Designing a nanobody against an Oscillatoria NADAR family protein

The target is a NADAR family protein from Oscillatoria sp. FACHB-1406, possibly just one domain of it: MNIKNASIVDKVELYFYKQFTFFVDYTSPFSQWYIVPFTLNGITYNCAEQFMMYQKALLFGDLQTAKKIIAAKHPQQHQELGRMVQNFDSTIWSQYCQQIVYRGNKEKFSQHEHLLDLLLKTRGTLLVEAYRHDRKWSVGLDRNDPKIFDISQWPGKNWMGLILTKLREDLM

The starting binder is a nanobody (VHH) of 116 residues: EVQLVESGGGQVETGGSLRLSCQASGSTFIPYYMAWFRQRPGKEREFVATILDDPSLTTYGSSVKGRFTISRDNAKSTVYLQMNSLKPEDTAVYYCYADYGKSDSWGQGTQVTVSS

Folding the sequences together gives this model.
């Protein structure tokens, strides 16, 4: 029995949804790499990726990397710095990363009325990140792959889409 | 400016326990991140334990995992480090760290000495 953090993604009823809202890259407001400022606990982040990687560095006590992440402007830099976090333990990170992503996106969408409206307008659909090279956070398929419309054929878990879908339902 | 004051250090025999406290003073801020670091004789400062603003988000350095427990009381602006099953290798100056967003602070340190 797993008594640690309940998985956010397990709370989404996947096969309930018959319609999808797809997003692909940093140009979408739903992407972790979309540049939009939001503030939590007195720190202003420029995108959800920056928040996620900053929390990762702090979680493992890597204060030097945390400072570099806050100073970096580009989401690619945030991701690269996140890969360098000292004392990293993937088992512990796997337990907390969904909650951290949820927290950052909650603040991002709650602090920008336009973005919140965009999220709520997806009501009735499952959000889906279409990226061929990520089988954890994305579906592992290009947007144009016809398998993308059949959840049973997704090679990836679509954690990003599921977290955003749960967030939308919580903010309604 | 926020000042962090550690307490609870001292001398204890191997196998003993100590509880460190770190209280923020001169501030109405509640830090979103608090941590303990330590500096053992002749070594660089190393990570011991961390706790985020969600107190369920905690991690520990490998040498202390299972023996040390970090917790926080936001009403008192205080973080605690419960240290059990102490070993001579735990002898160090223990530093509290807090991040308030716009600034961060280190405590002055409290000595923990574990005798054989």
């Amino acid at each position: 029995m797993n008594i640690k953090n309940a998985s956010i993604v397990d709370k989404v009823e996947l096969y309930f949804y018959k319609q999808f809202t797809f997003f692909v890259d940093y140009t979408s407001p739903f992407s972790q790499w979309y540049i939009v400022p939001f503030t939590l606990n007195g720190i202003t982040y420029n995108c959800a990726e920056q928040f996620m990687m900053y929390q990762k560095a702090l979680l493992f006590g890597d204060l030097q990397t945390a400072k570099k992440i806050i100073a970096a402007k580009h989401p690619q830099q945030h991701q690269e710095l996140g890969r360098m976090v000292q004392n990293f333990d993937s088992t512990i990170w796997s337990q907390y990363c969904q909650q951290i992503v949820y927290r950052g996106n909650k603040e991002k969408f709650s602090q920008h009325e336009h973005l919140l409206d965009l999220l709520l307008k997806t009501r009735g659909t499952l959000l889906v990140e279409a990226y061929r090279h990520d089988r954890k956070w994305s579906v592992g398929l290009d947007r144009n792959d016809p398998k993308i419309f059949d959840i049973s054929q997704w090679p990836g878990k679509n954690w990003m889409g599921l977290i955003l879908t749960k967030l939308r339902e919580d903010l309604m | 400016e926020v000042q962090l004051v550690e307490s609870g250090g001292g001398q204890v025999e191997t196998g003993g326990s100590l509880r460190l406290s770190c209280q923020a003073s001169g501030s109405t801020f509640i830090p979103y991140y608090m941590a303990w670091f330590r500096q053992r004789p002749g070594k660089e400062r190393e990570f011991v334990a961390t706790i985020l603003d969600d107190p369920s988000l905690t991690t520990y350095g490998s040498s202390v995992k299972g023996r040390f427990t970090i917790s926080r009381d936001n009403a008192k602006s205080t973080v605690y480090l419960q240290m059990n099953s102490l070993k001579p290798e735990d002898t160090a100056v223990y530093y509290c760290y807090a991040d308030y967003g716009k600034s961060d602070s280190w405590g002055q340190g409290t000595q923990v000495t574990v005798s054989s």

The site is mostly helical. One stretch of the target presents Tyr54, Gln55, Leu58, Leu59 and Phe60, followed by Gly61, Leu63 and Lys67, while another presents Tyr96, Gln99, Ile100 and Arg103. Leu40, Asn41 and Ile43 lie on nearby strands and the loop between them. The nanobody meets this surface with all three CDR loops and part of its framework. Residues are numbered sequentially along each chain, not by an antibody scheme, and every substitution is in the binder.

Every structure and binding outcome here is a computational prediction, and none is a measurement.

1. Problem: Would Phe29Leu be likely to compromise the binder's hold on the target? Solution: Unlikely; the hold is predicted to tighten. Position 29 sits in CDR1, and neither phenylalanine nor leucine makes steady contact with the target, so the contacts do not explain the gain. The smaller side chain may help the loop settle, but that is a guess. Phe29Leu is carried forward.

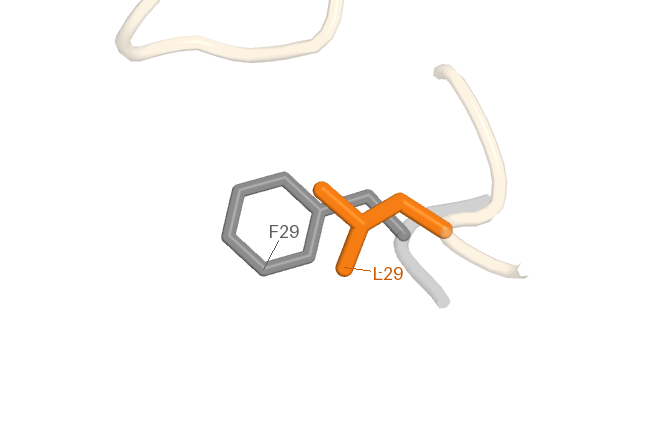
Phe29Leu, with no target residue near enough to draw; close-ups show the old side chain in gray, the new one in orange and target residues in blue. Here and below, any dashes link polar atoms that lie close in one sampled model; the description keeps to bonds found in a majority of the models.

2. Problem: Does the Asp99Gly mutant bind the target more tightly than the best design so far? Solution: No; predicted binding is weaker. Asp99, in CDR3, only grazes the target's Tyr54, and glycine makes no steady contact at all. Removing the side chain may leave this spot unfilled and the loop more flexible. Asp99 stays.

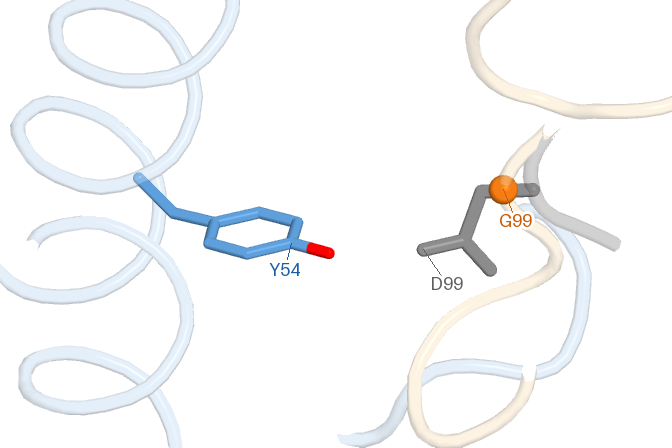
Asp99Gly beside the target's Tyr54.

3. Problem: Does the Gly101His mutant retain less affinity than the best design so far? Solution: Yes, it is predicted to retain far less. Gly101, in CDR3, brushes the target's Asn41 and Ile43. With histidine there, the binder cannot be placed reliably on the target. A ring may not fit so close to that surface, or the loop may need a backbone shape that glycine adopts easily. Gly101 is kept.

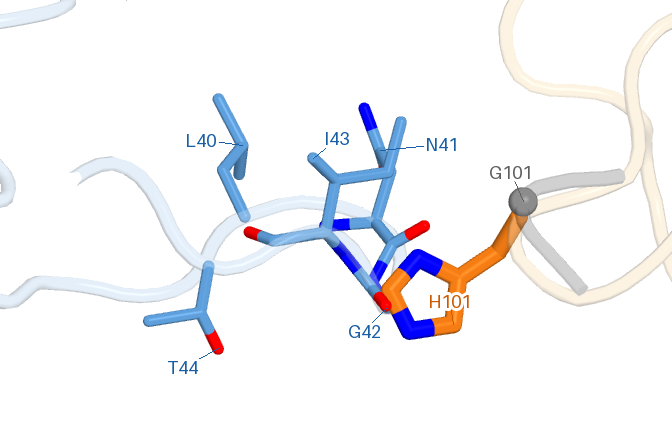
Gly101His, laid onto the earlier design's pose, near target residues Leu40 to Thr44.

4. Problem: Is Tyr33Ser deleterious to binding? Solution: Yes, strongly so in the prediction. Tyr33, in CDR1, lies against the target's Leu58 and Leu63 and hydrogen bonds to the Leu58 backbone. Serine keeps only a contact with Leu58. The binder's Tyr32 picks up target Leu40, and its Leu52 picks up target Leu58 and Leu59, without making up the difference. A small polar side chain seems a poor cover for this leucine patch, and Tyr33 stays.

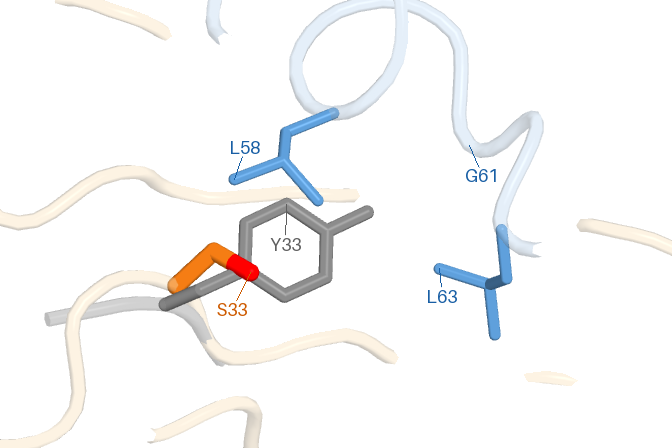
Tyr33Ser with the target's Leu58, Gly61 and Leu63.

5. Problem: Say we engineer Asp54Tyr + Tyr97Gln into the binder. Gain, loss, or no real change? Solution: A large predicted loss. Asp54, in CDR2, sits at the edge of contact with the target's Gln99 and Arg103, while Tyr97, in CDR3, rests on target Leu63. The mutant has no dependable modelled pose. It gives up a negative charge near an arginine and an aromatic ring against a leucine, and either could be responsible. Neither substitution is kept.

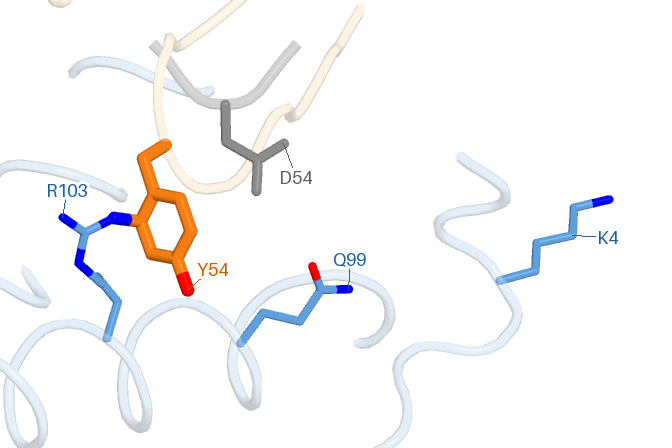
Asp54Tyr with the target's Lys4, Gln99 and Arg103.

6. Problem: Would ordering Tyr33Val give us a better binder than we have now? Solution: No, a much worse one is predicted. Valine still meets the target's Leu58 but loses tyrosine's backbone hydrogen bond and its contact with target Leu63. Since nonpolar valine suffers as serine does, hydrophobicity alone appears insufficient, and the ring's reach or shape probably matters. Tyr33 remains.

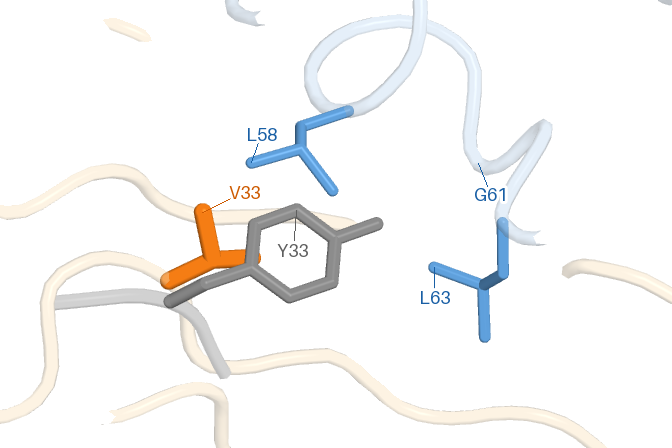
Tyr33Val with the target's Leu58, Gly61 and Leu63.

7. Problem: Would Tyr32Ile + Asp54Gln be likely to loosen the binder's hold? Solution: Yes, a looser hold is predicted. Tyr32, in CDR1, spreads across the target's Asn41, Ile43, Tyr54 and Leu58 and hydrogen bonds to Tyr54, whereas isoleucine reaches only Asn41. The binder's Gln54 gains a hydrogen bond to target Arg103, but neighboring Asp53 loses its salt bridge to that arginine and its hydrogen bond to Asn41. Both regions give something up, so the cost cannot be assigned to one substitution. The pair is dropped.

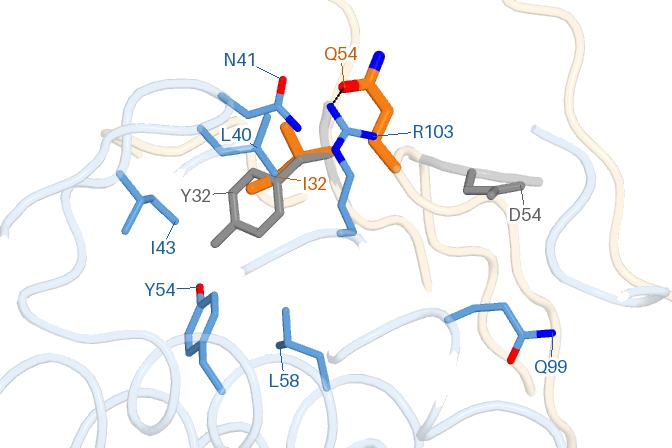
Tyr32Ile + Asp54Gln with target residues including Asn41, Ile43, Tyr54, Leu58 and Arg103.

8. Problem: Does the Leu57Tyr mutant bind more tightly than the best design so far? Solution: No; binding is predicted to be far weaker. Leu57, in CDR2, leans on the target's Tyr96. With tyrosine in its place, the position of the binder becomes uncertain, leaving no new contacts to read. The longer, rigid side chain may be hard to fit against this helix. Leu57 is retained.

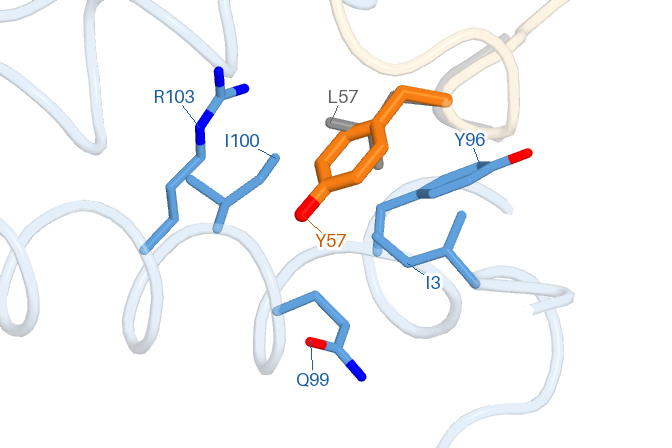
Leu57Tyr with target residues including Tyr96, Gln99, Ile100 and Arg103.

9. Problem: Does the Leu52Gly mutant retain less affinity than the best design so far? Solution: Yes, much less is expected. Leu52, in CDR2, makes only glancing contact with the target's Gln55, Leu58 and Leu59, yet the glycine mutant yields no trustworthy pose. Such light contacts hardly explain so large an effect. Leucine may fill space between the proteins or support the shape of CDR2, and it stays.

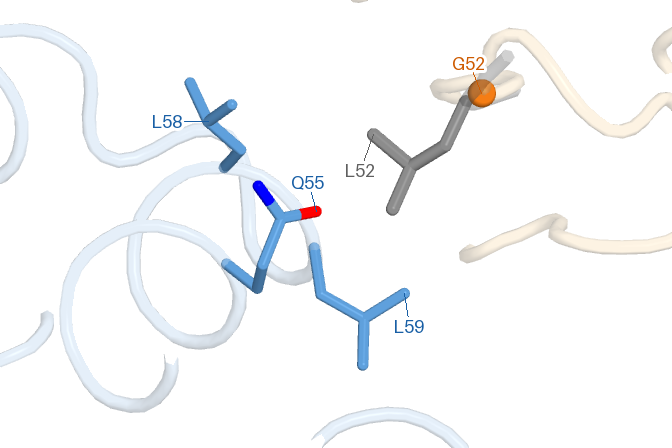
Leu52Gly, laid onto the earlier design's pose, with the target's Gln55, Leu58 and Leu59.

10. Problem: Is Asp99Leu deleterious to binding? Solution: No; it is predicted to be advantageous. Where aspartate skims the target's Tyr54, leucine nestles against target Leu58. The binder's Tyr32 lets go of Leu58, while its Leu52 gains contact with target Leu59 and its Lys102 with target Ile43. Taken with the glycine mutant, this suggests that position 99 benefits from a side chain, and that a nonpolar one suits the surroundings better than a charged one. Asp99Leu joins the design.

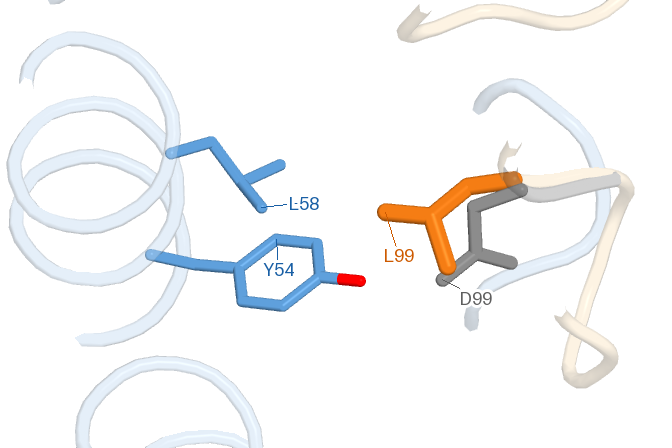
Asp99Leu with the target's Tyr54 and Leu58.

11. Problem: Say we introduce Ser56Pro + Asp104Glu. Gain, loss, or no real change? Solution: A predicted gain. In CDR3, Asp104 has no steady partner at this stage, while the longer glutamate forms a salt bridge with the target's Lys67. In CDR2, proline gives up Ser56's backbone hydrogen bond to target Tyr96, though it may stiffen the loop.

The rest of the interface adjusts too. The binder's Phe47 reaches target Asn87, Leu52 reaches target Gln55, and Thr50 trades packing against target Leu59 for a hydrogen bond to its backbone. The binder's Tyr33 loses target Leu63, and Asp53 loses its bond to target Asn41. Neither substitution can take sole credit, and both are carried forward.

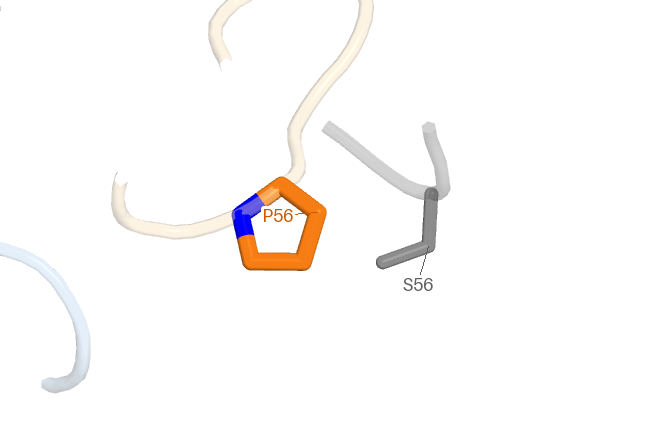
Ser56Pro, with the old binder laid onto the new pose and no target residue near enough to draw.

12. Problem: Would ordering Tyr33Ala + Pro56Thr give us a better binder? Solution: No, the prediction is for a far worse one. Alanine hardly reaches the target's Leu58 and loses the bond to its backbone, while threonine restores the backbone hydrogen bond from position 56 to target Tyr96. The binder's Tyr32 switches its hydrogen bond from target Tyr54 to Gln55, and Thr50 loses its bond to target Leu59. Losing the ring at 33 is a plausible cause, but this mutant cannot separate that from losing proline. Neither change is kept.

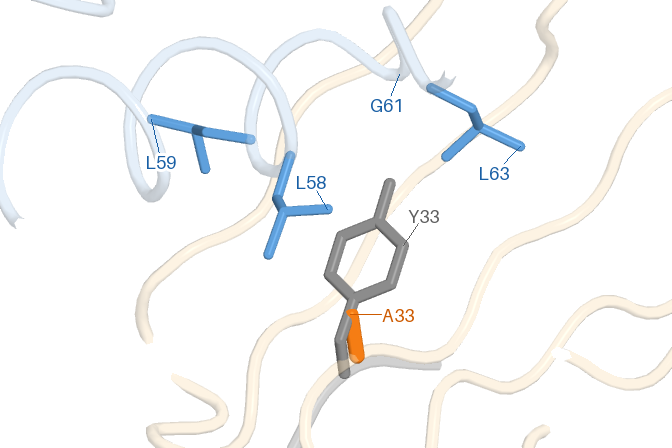
Tyr33Ala with the target's Leu58, Leu59, Gly61 and Leu63.

13. Problem: Would Tyr33Leu + Thr59Trp be likely to compromise the hold? Solution: Yes, severely, according to the prediction. Besides removing Tyr33's ring from the target's Leu58, the pair replaces Thr59 in CDR2, which touches target Leu59 and Tyr96 and hydrogen bonds to the Leu59 backbone. No convincing pose emerges. Tryptophan may crowd a spot suited to a compact hydroxyl-bearing residue, though the change at 33 could be enough on its own. Both are set aside.

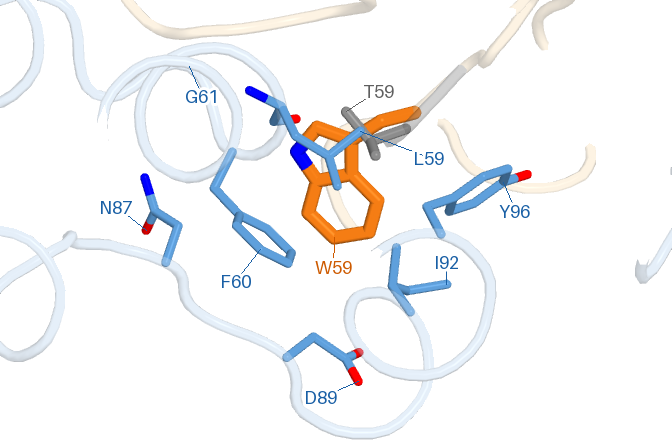
Thr59Trp with target residues including Leu59, Phe60, Asn87, Ile92 and Tyr96.

14. Problem: Does the Tyr33Phe + Glu104Asp mutant bind more tightly than the best design so far? Solution: No, predicted binding is essentially unchanged. Phenylalanine keeps the packing against the target's Leu58 without the hydrogen bond, and aspartate here maintains the salt bridge to target Lys67. Elsewhere, the binder's Thr50 regains packing against target Leu59, Leu52 loses target Gln55, and Asp54 loses target Leu40 and Asn41. Unless the substitutions offset each other, the ring at 33 matters more than its hydroxyl, and either acid serves at 104. The best design so far keeps Tyr33 and Glu104.

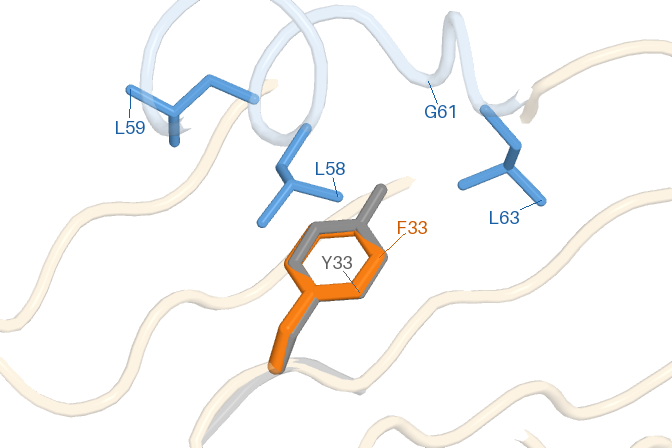
Tyr33Phe with the target's Leu58, Leu59, Gly61 and Leu63.

15. Problem: Does the Tyr32Ala mutant retain less affinity than the best design so far? Solution: Yes, it is predicted to retain less. Alanine still touches the target's Asn41 but loses both the packing and the hydrogen bond with target Tyr54. Farther off, the binder's Phe47 loses target Asn87, Leu52 loses target Gln55, and Thr50 reverts from bonding to target Leu59 to resting against it. Like isoleucine earlier, alanine falls short of Tyr54, which suggests that reaching it helps seat the binder. Tyr32 stays.

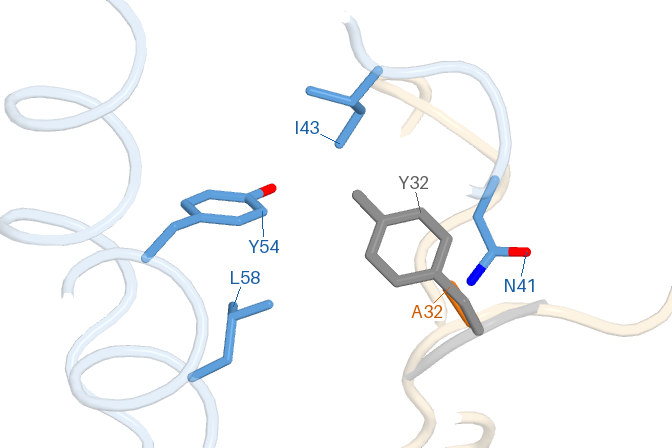
Tyr32Ala with the target's Asn41, Ile43, Tyr54 and Leu58.

16. Problem: Is Tyr33Ala on its own deleterious to binding? Solution: Yes, it is predicted to be deleterious. Alanine has no steady contact where tyrosine engages the target's Leu58. The binder's Tyr32 leaves target Tyr54 for Gln55 and Leu58, perhaps partly filling the vacancy, and Thr50 loses its bond to target Leu59. The loss is milder than with Tyr33Ala + Pro56Thr, suggesting that proline is preferable to threonine at 56, at least alongside Ala33. Tyr33 is kept.

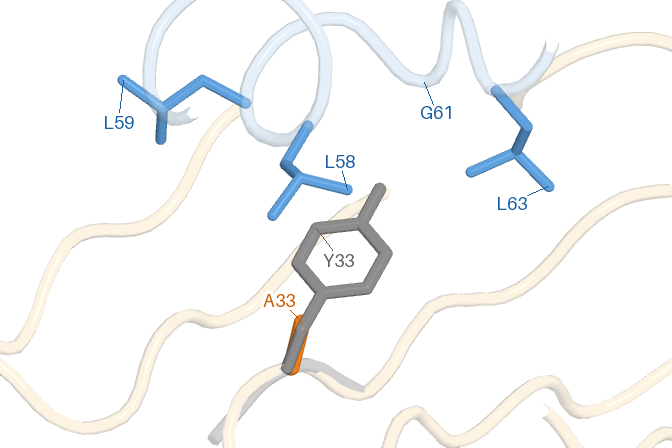
Tyr33Ala with the target's Leu58, Leu59, Gly61 and Leu63.

The best design overall comes from mutant 11 and carries Phe29Leu + Ser56Pro + Asp99Leu + Asp104Glu. It is predicted to bind far better than the starting nanobody, with a confidently modelled interface.

Its sequence is: EVQLVESGGGQVETGGSLRLSCQASGSTLIPYYMAWFRQRPGKEREFVATILDDPPLTTYGSSVKGRFTISRDNAKSTVYLQMNSLKPEDTAVYYCYALYGKSESWGQGTQVTVSS

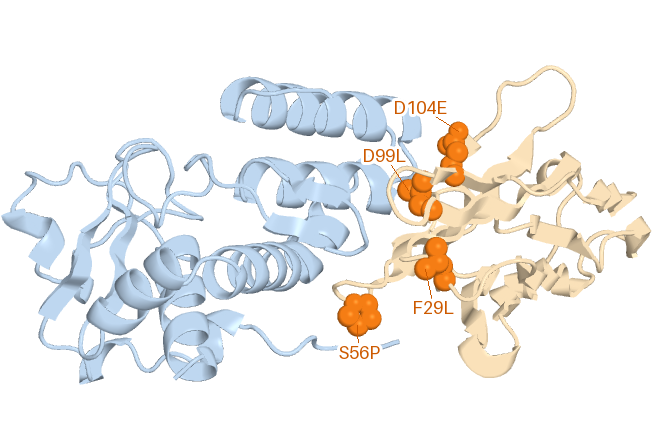
The final complex, with the target in pale blue, the binder in pale orange and the side chains that differ from the start as orange spheres.

What does this target want from a binder? The predictions favor nonpolar cover for its leucines: an aromatic ring at binder position 33 and leucine at 99 against Leu58, with Leu52 and Leu57 against Leu59. In the final model, the binder's Phe37, Tyr97 and Trp106 cover target Leu63, and Phe47 lies over Phe60 and Gly61, although none of these is tested alone.

Around that patch, the predictions favor tyrosine at binder position 32 to reach target Tyr54. The final model also has the binder's Thr50 and Thr59 bonded to the target's Leu59 backbone, Asp54 paired with target Arg103, and an acid at 104 paired with target Lys67. Leu29 and, less certainly, Pro56 are favored despite making no steady contact.

The predictions argue against small side chains at binder positions 32 and 33, glycine at 52 or 99, tyrosine at 57 and histidine at 101. Even a position that scarcely contacts the target, such as 52 or 101, may leave little freedom for change.